User: The target is a YlbF family regulator from Alicyclobacillaceae.

Target sequence: MTNAEMLEDAKIEEWSARADEVAEMIRESDVAAQFWQAREKMSRHARAIELFEMLKQKTNNIKVLESHYGLEHPRLVQAKAELTHIEDELSQIPVAFQYQCAQSELNMVVQEVVQRLMQRLRPVLPIEPGPRQGCGHGPDGQGCTCGESH

Starting minibinder: MTPEELAERYLSTDPEEFEKLDSPEVKALWSPEFFVELGKELAEVPDPEERARRFRNSMEYRARKEKEDLEEALEVLKGLIILAMALKEVLENQ

Backbone model:
């Protein structure tokens, strides 16, 4: 337990300040500004907001259902079908598409910082490269091509 | 409460009760102090591969409850930076 004795409030404050500097750089970036603008436009579209809330709830519930039921269970199959339907409707709303692309760009910036951090830690914390960046809590959390699809 | 105990609680909760676990007390555990404690806990593990496994488990339950807005993503990033500095500091000063 002697290692724990080397952590002090002063070091925690120093590390927190360094972390705050990184977060502020991202918050002040052009990518973050574009994300805020896209979110503002989407926030005025009632159907898009409703669909995004449904998407988030359904995605979270699918992960929990997979842990409690088999992959072919009717509730899981139905939930995945409903998720796909929500995704299809969102793709037809221009402000929702623009929001997803801006979110993907922001996620890529955050993930780049995370990847550089994990690379420096690899000798003592050997982590596989994380899942690909995505549109945040998008359909599968995999790489999103919103920026490519126009 | 330890990061592993929090993860087990979140993963064992019925889907319909999931939202209710997002209490202010649980949110307070996502402070800089929480990530420092996680770093201390990981530093007690001598095997780097086991250290990595426990780190991934701690982050997995976070993903089940993660919200999609910029400020929450930045709070997670700040926590990871603090954890990295704490883990590095403890291991390098042995």
């Amino acid at each position: 337990m002697t290692n724990a004795e080397m952590l002090e409030d002063a070091k925690i404050e120093e590390w927190s300040a360094r972390a705050d500097e990184v977060a502020e750089m991202i918050r002040e970036s052009d990518v973050a500004a574009q994300f805020w603008q896209a979110r503002e436009k989407m926030s005025r579209h009632a159907r898009a907001i409703e669909l995004f809330e449904m998407l988030k709830q359904k995605t979270n519930n699918i992960k929990v259902l997979e842990s409690h039921y088999g992959l072919e269970h009717p509730r899981l199959v139905q939930a995945k079908a409903e998720l796909t339907h929500i995704e299809d409707e969102l793709s037809q709303i221009p402000v929702a598409f623009q929001y997803q692309c801006a979110q993907s760009e922001l996620n890529m910036v955050v993930q780049e910082v995370v990847q550089r951090l994990m690379q420096r830690l690899r000798p003592v914390l050997p982590i596989e490269p994380g899942p690909r960046q995505g549109c945040g809590h998008g359909p599968d959390g995999q790489g999103c091509t919103c920026g490519e699809s126009h | 409460m330890t990061p592993e105990e929090l993860a087990e609680r979140y993963l064992s909760t019925d889907p319909e009760e999931f939202e209710k676990l997002d209490s202010p007390e649980v949110k307070a555990l996502w402070s800089p102090e929480f990530f420092v404690e996680l770093g201390k806990e990981l530093a007690e593990v001598p095997d780097p591969e086991e250290r990595a496994r426990r780190f991934r488990n701690s982050m997995e339950y976070r993903a089940r409850k993660e919200k999609e807005d910029l400020e929450e993503a930045l709070e997670v990033l700040k926590g990871l930076i603090i954890l990295a500095m704490a883990l590095k500091e403890v291991l390098e000063n042995q």

Model: The structures and binding effects here are a computer model's informed guesses, not measurements.

User: What does p.Glu71Tyr + p.Lys78Trp do in the binder's helix 6?

Model: It is predicted to weaken binding greatly. Glu71 forms a salt bridge with target Arg27, while Lys78 pairs with target Asp20 and lies against Ala19 and Ala23. Aromatic rings cannot replace those charges, which may explain why the variant has no reliable placement. The starting design remains the reference.

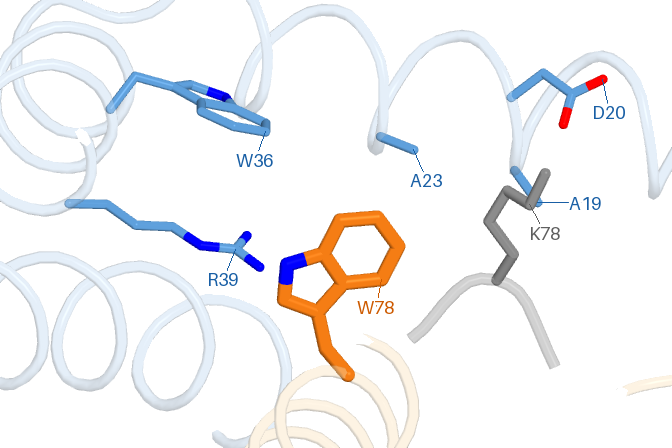
The p.Lys78Trp swap overlaid on the earlier pose near target Ala19, Asp20 and Ala23, with the old side chain gray, the new one orange and target residues blue. Throughout, dashed lines are the polar contacts of just the one model drawn; the text counts only contacts that most of the models share.

User: And p.Leu70Ser + p.Ala84Ile, in the same helix?

Model: Predicted binding weakens, so the reference stands. Leu70 rests on target Trp36 and Leu106, and Ala84 on target Leu121. The new contacts are uncertain. Serine may leave a hydrophobic patch uncovered, or isoleucine may crowd a tight spot.

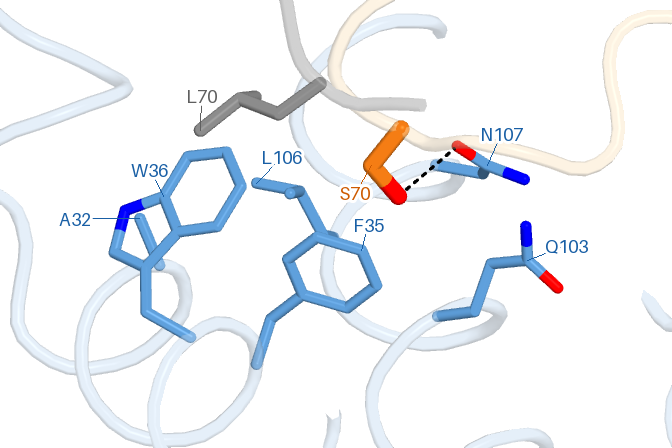
The p.Leu70Ser swap near target Phe35, Trp36 and Leu106.

User: What about p.Ala84Ser + p.Met85Glu?

Model: This pair is predicted to strengthen binding greatly and becomes the reference. Ser84 stays against target Leu121. Glu85 keeps methionine's contact with target Trp15 and turns simple packing against Arg18 into a salt bridge, a plausible source of the gain.

The binder also shifts: Glu60 meets target Met118, the backbone of Glu68 hydrogen-bonds to target Gln103, and Pro15 leaves target Val64. Neither swap can take sole credit.

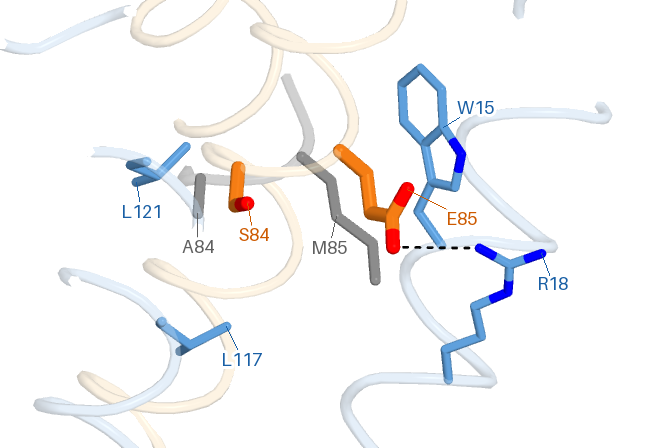
The p.Met85Glu and p.Ala84Ser swaps with target Trp15, Arg18 and Leu121.

User: How does p.Glu60Asp + p.Ala63Val fare in helix 5?

Model: Predicted binding is about the same, and the reference stays. The shorter Asp60 loses touch with target Met118. Ala63 packs against target Val114 and makes a backbone hydrogen bond to Gln111, whereas valine only grazes them. These contacts appear dispensable.

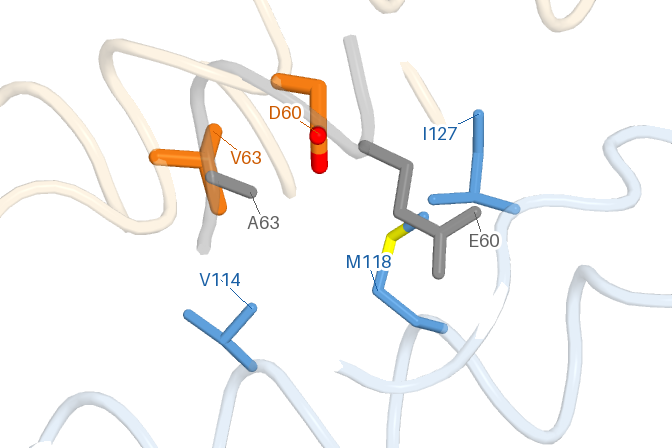
The p.Ala63Val and p.Glu60Asp swaps with target Val114, Met118 and Ile127.

User: What happens with p.Glu85Asp + p.Leu87Gln?

Model: A large weakening of binding is predicted, and both swaps are dropped. The model cannot settle on a bound arrangement. Aspartate keeps Glu85's charge but has less reach toward target Trp15 and Arg18. Glutamine puts a polar group where Leu87 meets target Leu125. Either could be responsible.

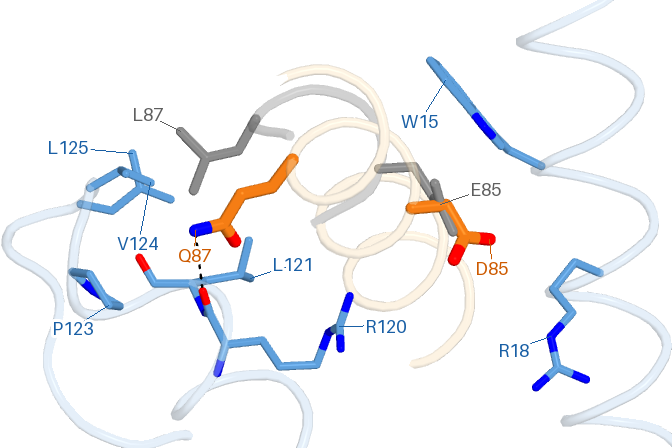
The p.Leu87Gln and p.Glu85Asp swaps with target Trp15, Arg18 and Leu125.

User: And p.Glu49Arg + p.Leu74Phe?

Model: The variant is predicted to weaken binding sharply and is set aside. Glu49, in helix 5, only brushes target Pro126, while Leu74, in helix 6, nestles against target Ala23, Ile26 and Arg27. Without a trustworthy structure, the effects of the charge reversal and the larger ring cannot be separated.

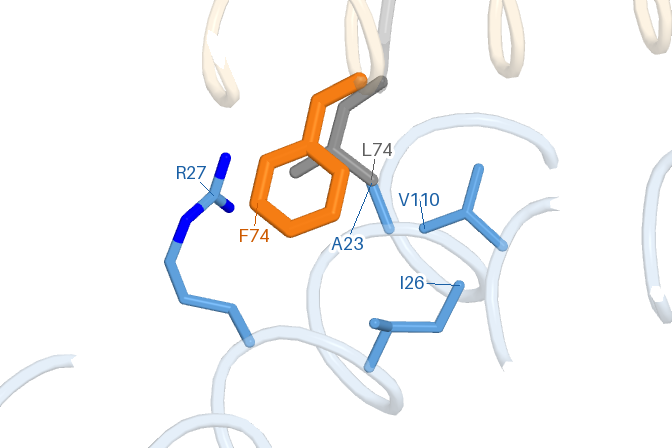
The p.Leu74Phe swap with target Ala23, Ile26 and Arg27.

User: What does p.Ala63Lys + p.Leu70Arg do?

Model: Binding is expected to weaken greatly, so the reference holds. Long, positive side chains replace Ala63 beside target Val114 and Leu70 against target Trp36 and Leu106. The resulting pose is uncertain, but burying charge against such hydrophobic residues is usually costly.

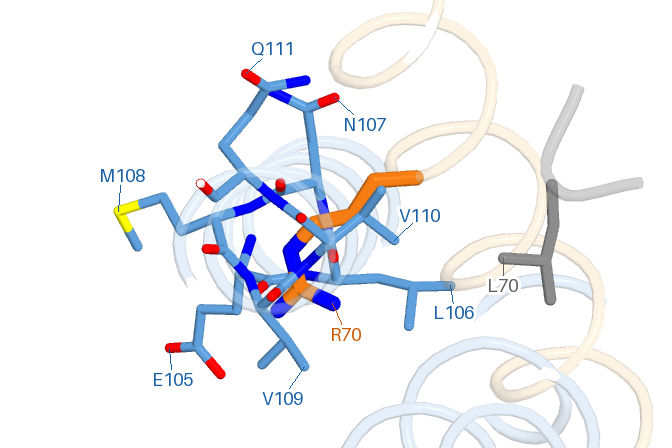
The p.Leu70Arg swap overlaid on the earlier pose near target Leu106, Asn107 and Val110.

User: What about p.Lys67Tyr + p.Glu68Asp, in the loop before helix 6?

Model: The prediction is stronger binding, making this the new reference. Lys67 hardly reaches target Asn107, but Tyr67 packs against target Val110 and hydrogen-bonds through its backbone to Gln103 and Asn107. Asp68 trades glutamate's backbone bond to target Gln103 for one to Arg39, and adds a salt bridge with target Lys56. Together, the swaps seem to anchor the loop better.

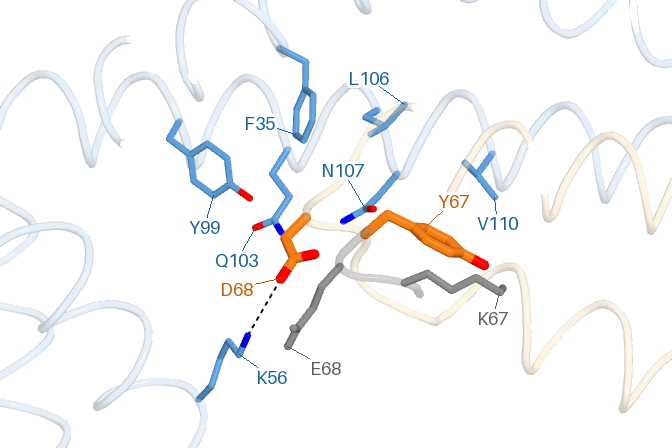
The p.Glu68Asp and p.Lys67Tyr swaps with target Lys56, Gln103, Asn107 and Val110.

User: How does p.Arg51Ile + p.Ala63Gly compare?

Model: It leaves predicted binding essentially unchanged and is not kept. Ile51 rests on target Leu125 as arginine does, suggesting that the charge matters little. Gly63 loosens alanine's packing against target Gln111 and Val114. Elsewhere, binder Leu91 gains contact with target Leu125 as Phe55 loses it, and Asp68's salt bridge to target Lys56 disappears without evident cost.

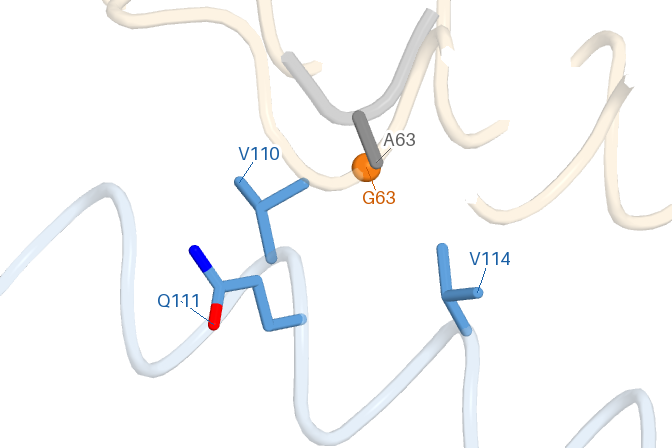
The p.Ala63Gly swap with target Val110, Gln111 and Val114.

User: And p.Tyr10Phe + p.Ala63Gly?

Model: No real change in binding is predicted, so the reference stays. Position 10, in helix 1, makes no lasting target contact with either ring. Gly63 again only skims the target around Gln111 and Val114, so alanine's methyl group seems to add little.

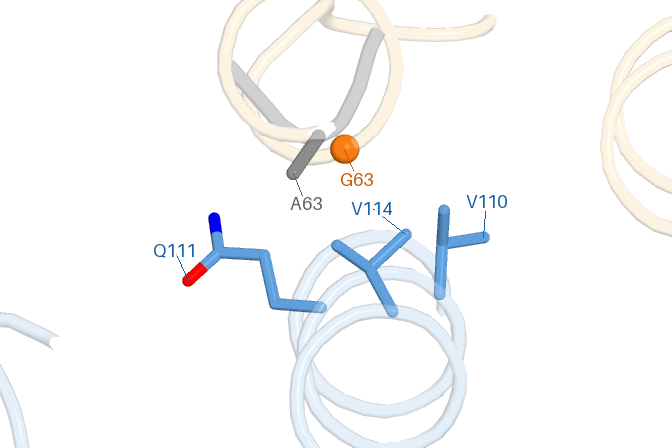
The p.Ala63Gly swap beside target Gln111 and Val114.

User: What happens with p.Arg51Ile + p.Arg56Lys in helix 5?

Model: Predicted binding holds level, and neither swap is adopted. Ile51 still meets target Leu125, which binder Leu91 also reaches. Lys56, likewise long and positive, reproduces arginine's packing against target Met118 and its hydrogen bond to the backbone of Glu128.

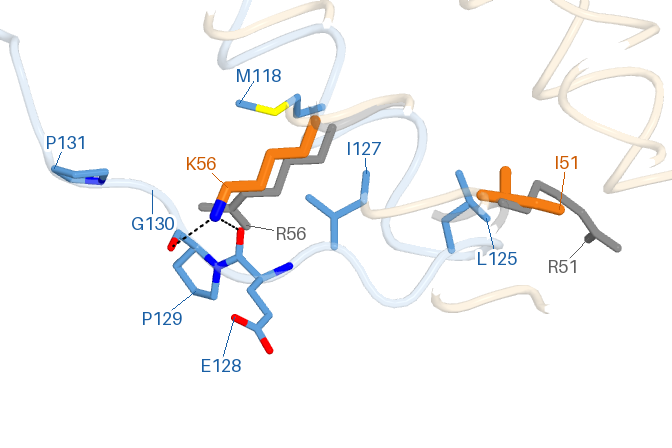
The p.Arg56Lys and p.Arg51Ile swaps with target Met118, Leu125 and Glu128.

User: What about p.Leu74Phe + p.Ile81Glu?

Model: This is predicted to weaken binding and is not carried forward. Phe74 keeps leucine's contacts with target Ala23, Ile26 and Arg27, so the ring can fit. Ile81 packs against target Ala19, Val22 and Leu117; glutamate retains Ala19 but exchanges the others for salt bridges with Arg18 and Arg120.

Binder Lys78 also slides from target Asp20 and Ala23 toward Ser16, amid other rearrangements. The new charge pairs may not repay the lost hydrophobic packing, though Phe74 could share the blame.

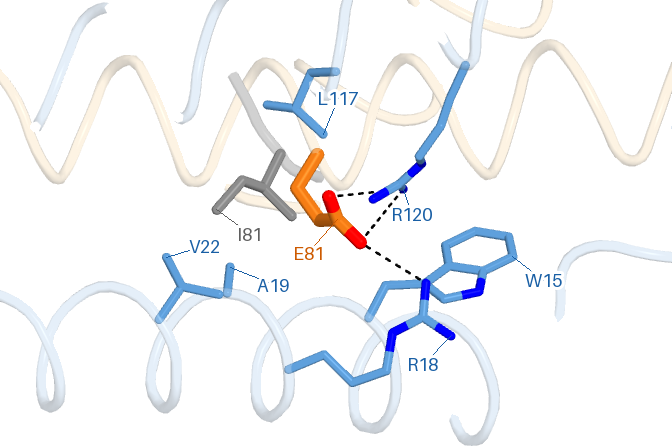
The p.Ile81Glu swap with target Arg18, Ala19, Val22, Leu117 and Arg120.

User: And p.Glu41Arg + p.Arg56Lys?

Model: Binding is expected to stay much the same, leaving the reference in place. Position 41, in helix 4, has no stable target contact with either charge. Binder Lys56 keeps arginine's contacts, adding packing against target Ile127 and a hydrogen bond to the backbone of Pro129, with no apparent benefit.

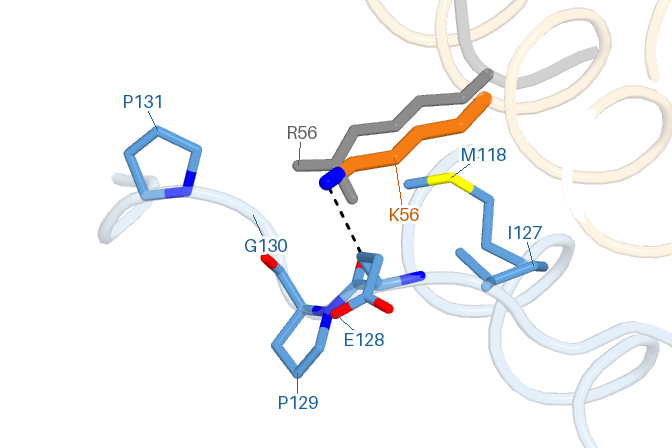
The p.Arg56Lys swap with target Met118, Ile127, Glu128 and Pro129.

User: What does p.Glu33Leu + p.Leu77Lys do?

Model: The model predicts much weaker binding, so the pair is discarded. Glu33, in helix 4, scarcely contacts target Ile12, whereas Leu77, in helix 6, sits against target Val110 and Val113. No dependable pose emerges. A charge facing those valines is the likelier problem, although it is not tested alone.

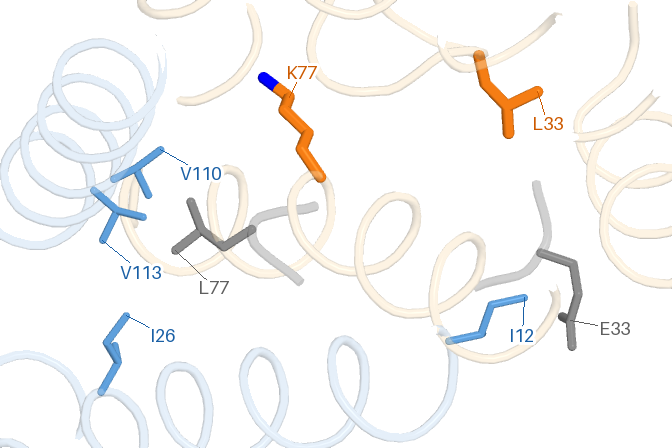
The p.Leu77Lys and p.Glu33Leu swaps overlaid on the earlier pose near target Ile12, Val110 and Val113.

User: How about p.Arg56Ala + p.Glu66Asp?

Model: The predicted effect on binding is negligible, and the reference stands. Ala56 loses arginine's hydrogen bond to the backbone of target Glu128 and only grazes Met118 and Ile127. In the loop, Asp66 hydrogen-bonds to target Asn107, which glutamate merely brushes. Either both changes are minor or they offset each other.

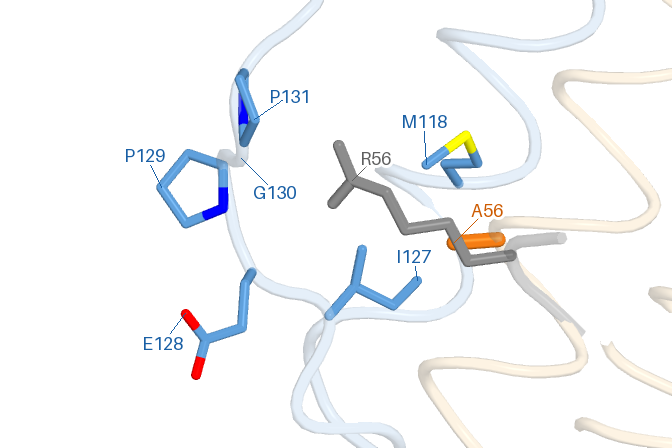
The p.Arg56Ala swap with target Met118, Ile127 and Glu128.

User: And p.Tyr67Ile + p.Leu91His?

Model: Predicted binding stays about level, so neither is kept. Ile67 preserves the backbone bond to target Gln103 and the packing against Val110, losing the bond to Asn107 but reaching Leu106. An aromatic ring therefore seems optional. His91, late in helix 6, lies against target Val124 as leucine does.

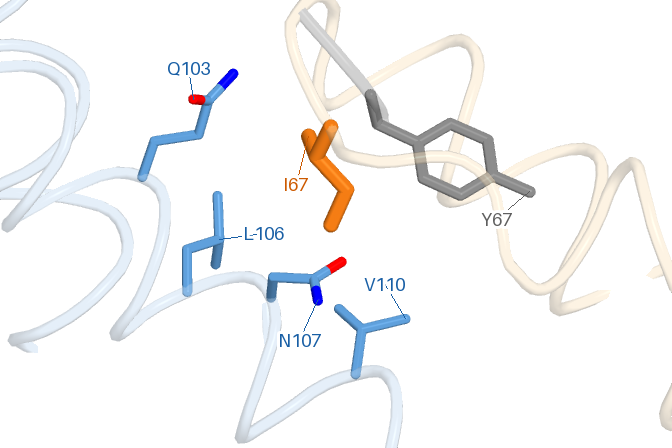
The p.Tyr67Ile swap with target Gln103, Leu106, Asn107 and Val110.

User: What about p.Val36Gly + p.Arg56Lys?

Model: This neither strengthens nor weakens predicted binding appreciably, and the reference remains. Gly36, in helix 4, gives up valine's packing against target Ile12 and Trp15, while nearby Pro32 gains contact with target Ser16. Binder Lys56 again substitutes for arginine at target Met118 and Glu128. Val36 appears to be a peripheral contact.

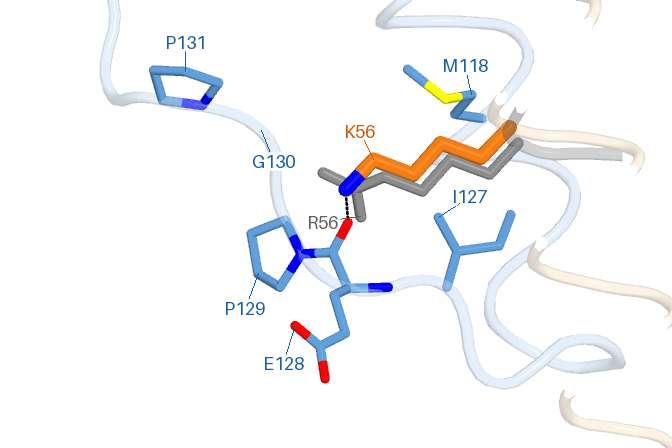
The p.Arg56Lys swap beside target Met118, Ile127 and Glu128.

User: What happens with p.Leu77Thr + p.Glu85Asn?

Model: Little change in binding is predicted, and the variant is not adopted. The smaller, uncharged Thr77 keeps target Val113 but loses Val110. Asn85 stays against target Trp15, with a hydrogen bond to Arg120 replacing glutamate's salt bridges to Arg18 and Arg120. Position 85 thus seems to need neither the charge nor glutamate's length, which casts suspicion on Gln87 in the earlier p.Glu85Asp + p.Leu87Gln variant.

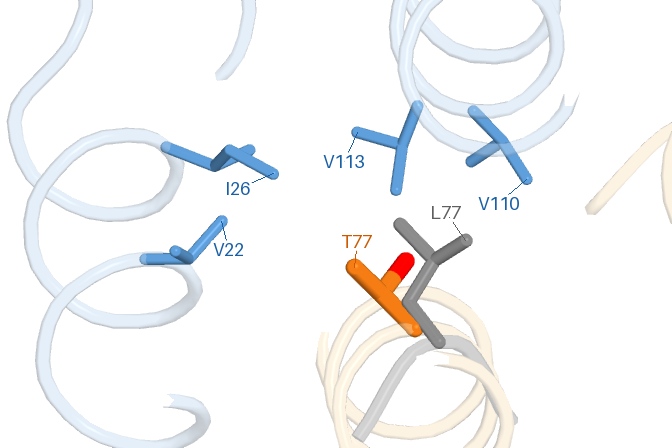
The p.Leu77Thr swap with target Val22, Ile26, Val110 and Val113.

User: Which design is best overall?

Model: The reference carrying p.Lys67Tyr + p.Glu68Asp + p.Ala84Ser + p.Met85Glu. It is predicted to bind far more strongly than the starting design, with a confidently modelled interface.

Its sequence: MTPEELAERYLSTDPEEFEKLDSPEVKALWSPEFFVELGKELAEVPDPEERARRFRNSMEYRARKEYDDLEEALEVLKGLIILSEALKEVLENQ

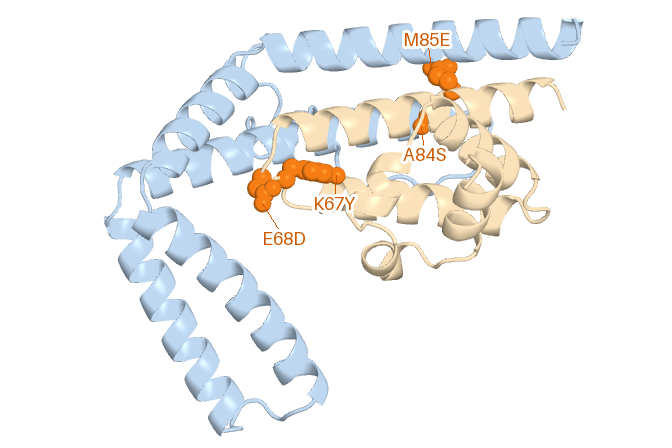
The final complex, with the target pale blue, the binder pale orange and side chains that differ from the start as orange spheres.

User: What does this target want from a binder?

Model: The predictions favor a hydrophobic face on helix 6, bordered by polar partners. Binder Leu70 covers target Ala32, Phe35 and Leu106; Leu74 meets Ala23 and Ile26; Leu77 meets Val110 and Val113; and Ile81 meets Ala19, Val22 and Leu117. Along the border, binder Glu71 pairs with target Arg27, and Lys78 with Asp20. Position 85 suits glutamate or asparagine, which lie against target Trp15 and reach Arg120, and 84 accommodates a small serine.

In the binder's loop, the predictions favor tyrosine or isoleucine at 67 against target Val110, with aspartate at 68 near target Arg39 and Lys56. Helix 5 adds packing around target Met118 through Phe55 and Met59, neither of which is varied. Binder positions 36, 51, 56, 60 and 91 look forgiving, and 63 accepts glycine, alanine or valine.

Since every swap comes paired, the cautions are inferences: avoid charge at 70, 77 and 81, serine at 70, glutamine at 87, and aromatic rings in place of the charges at 71 and 78.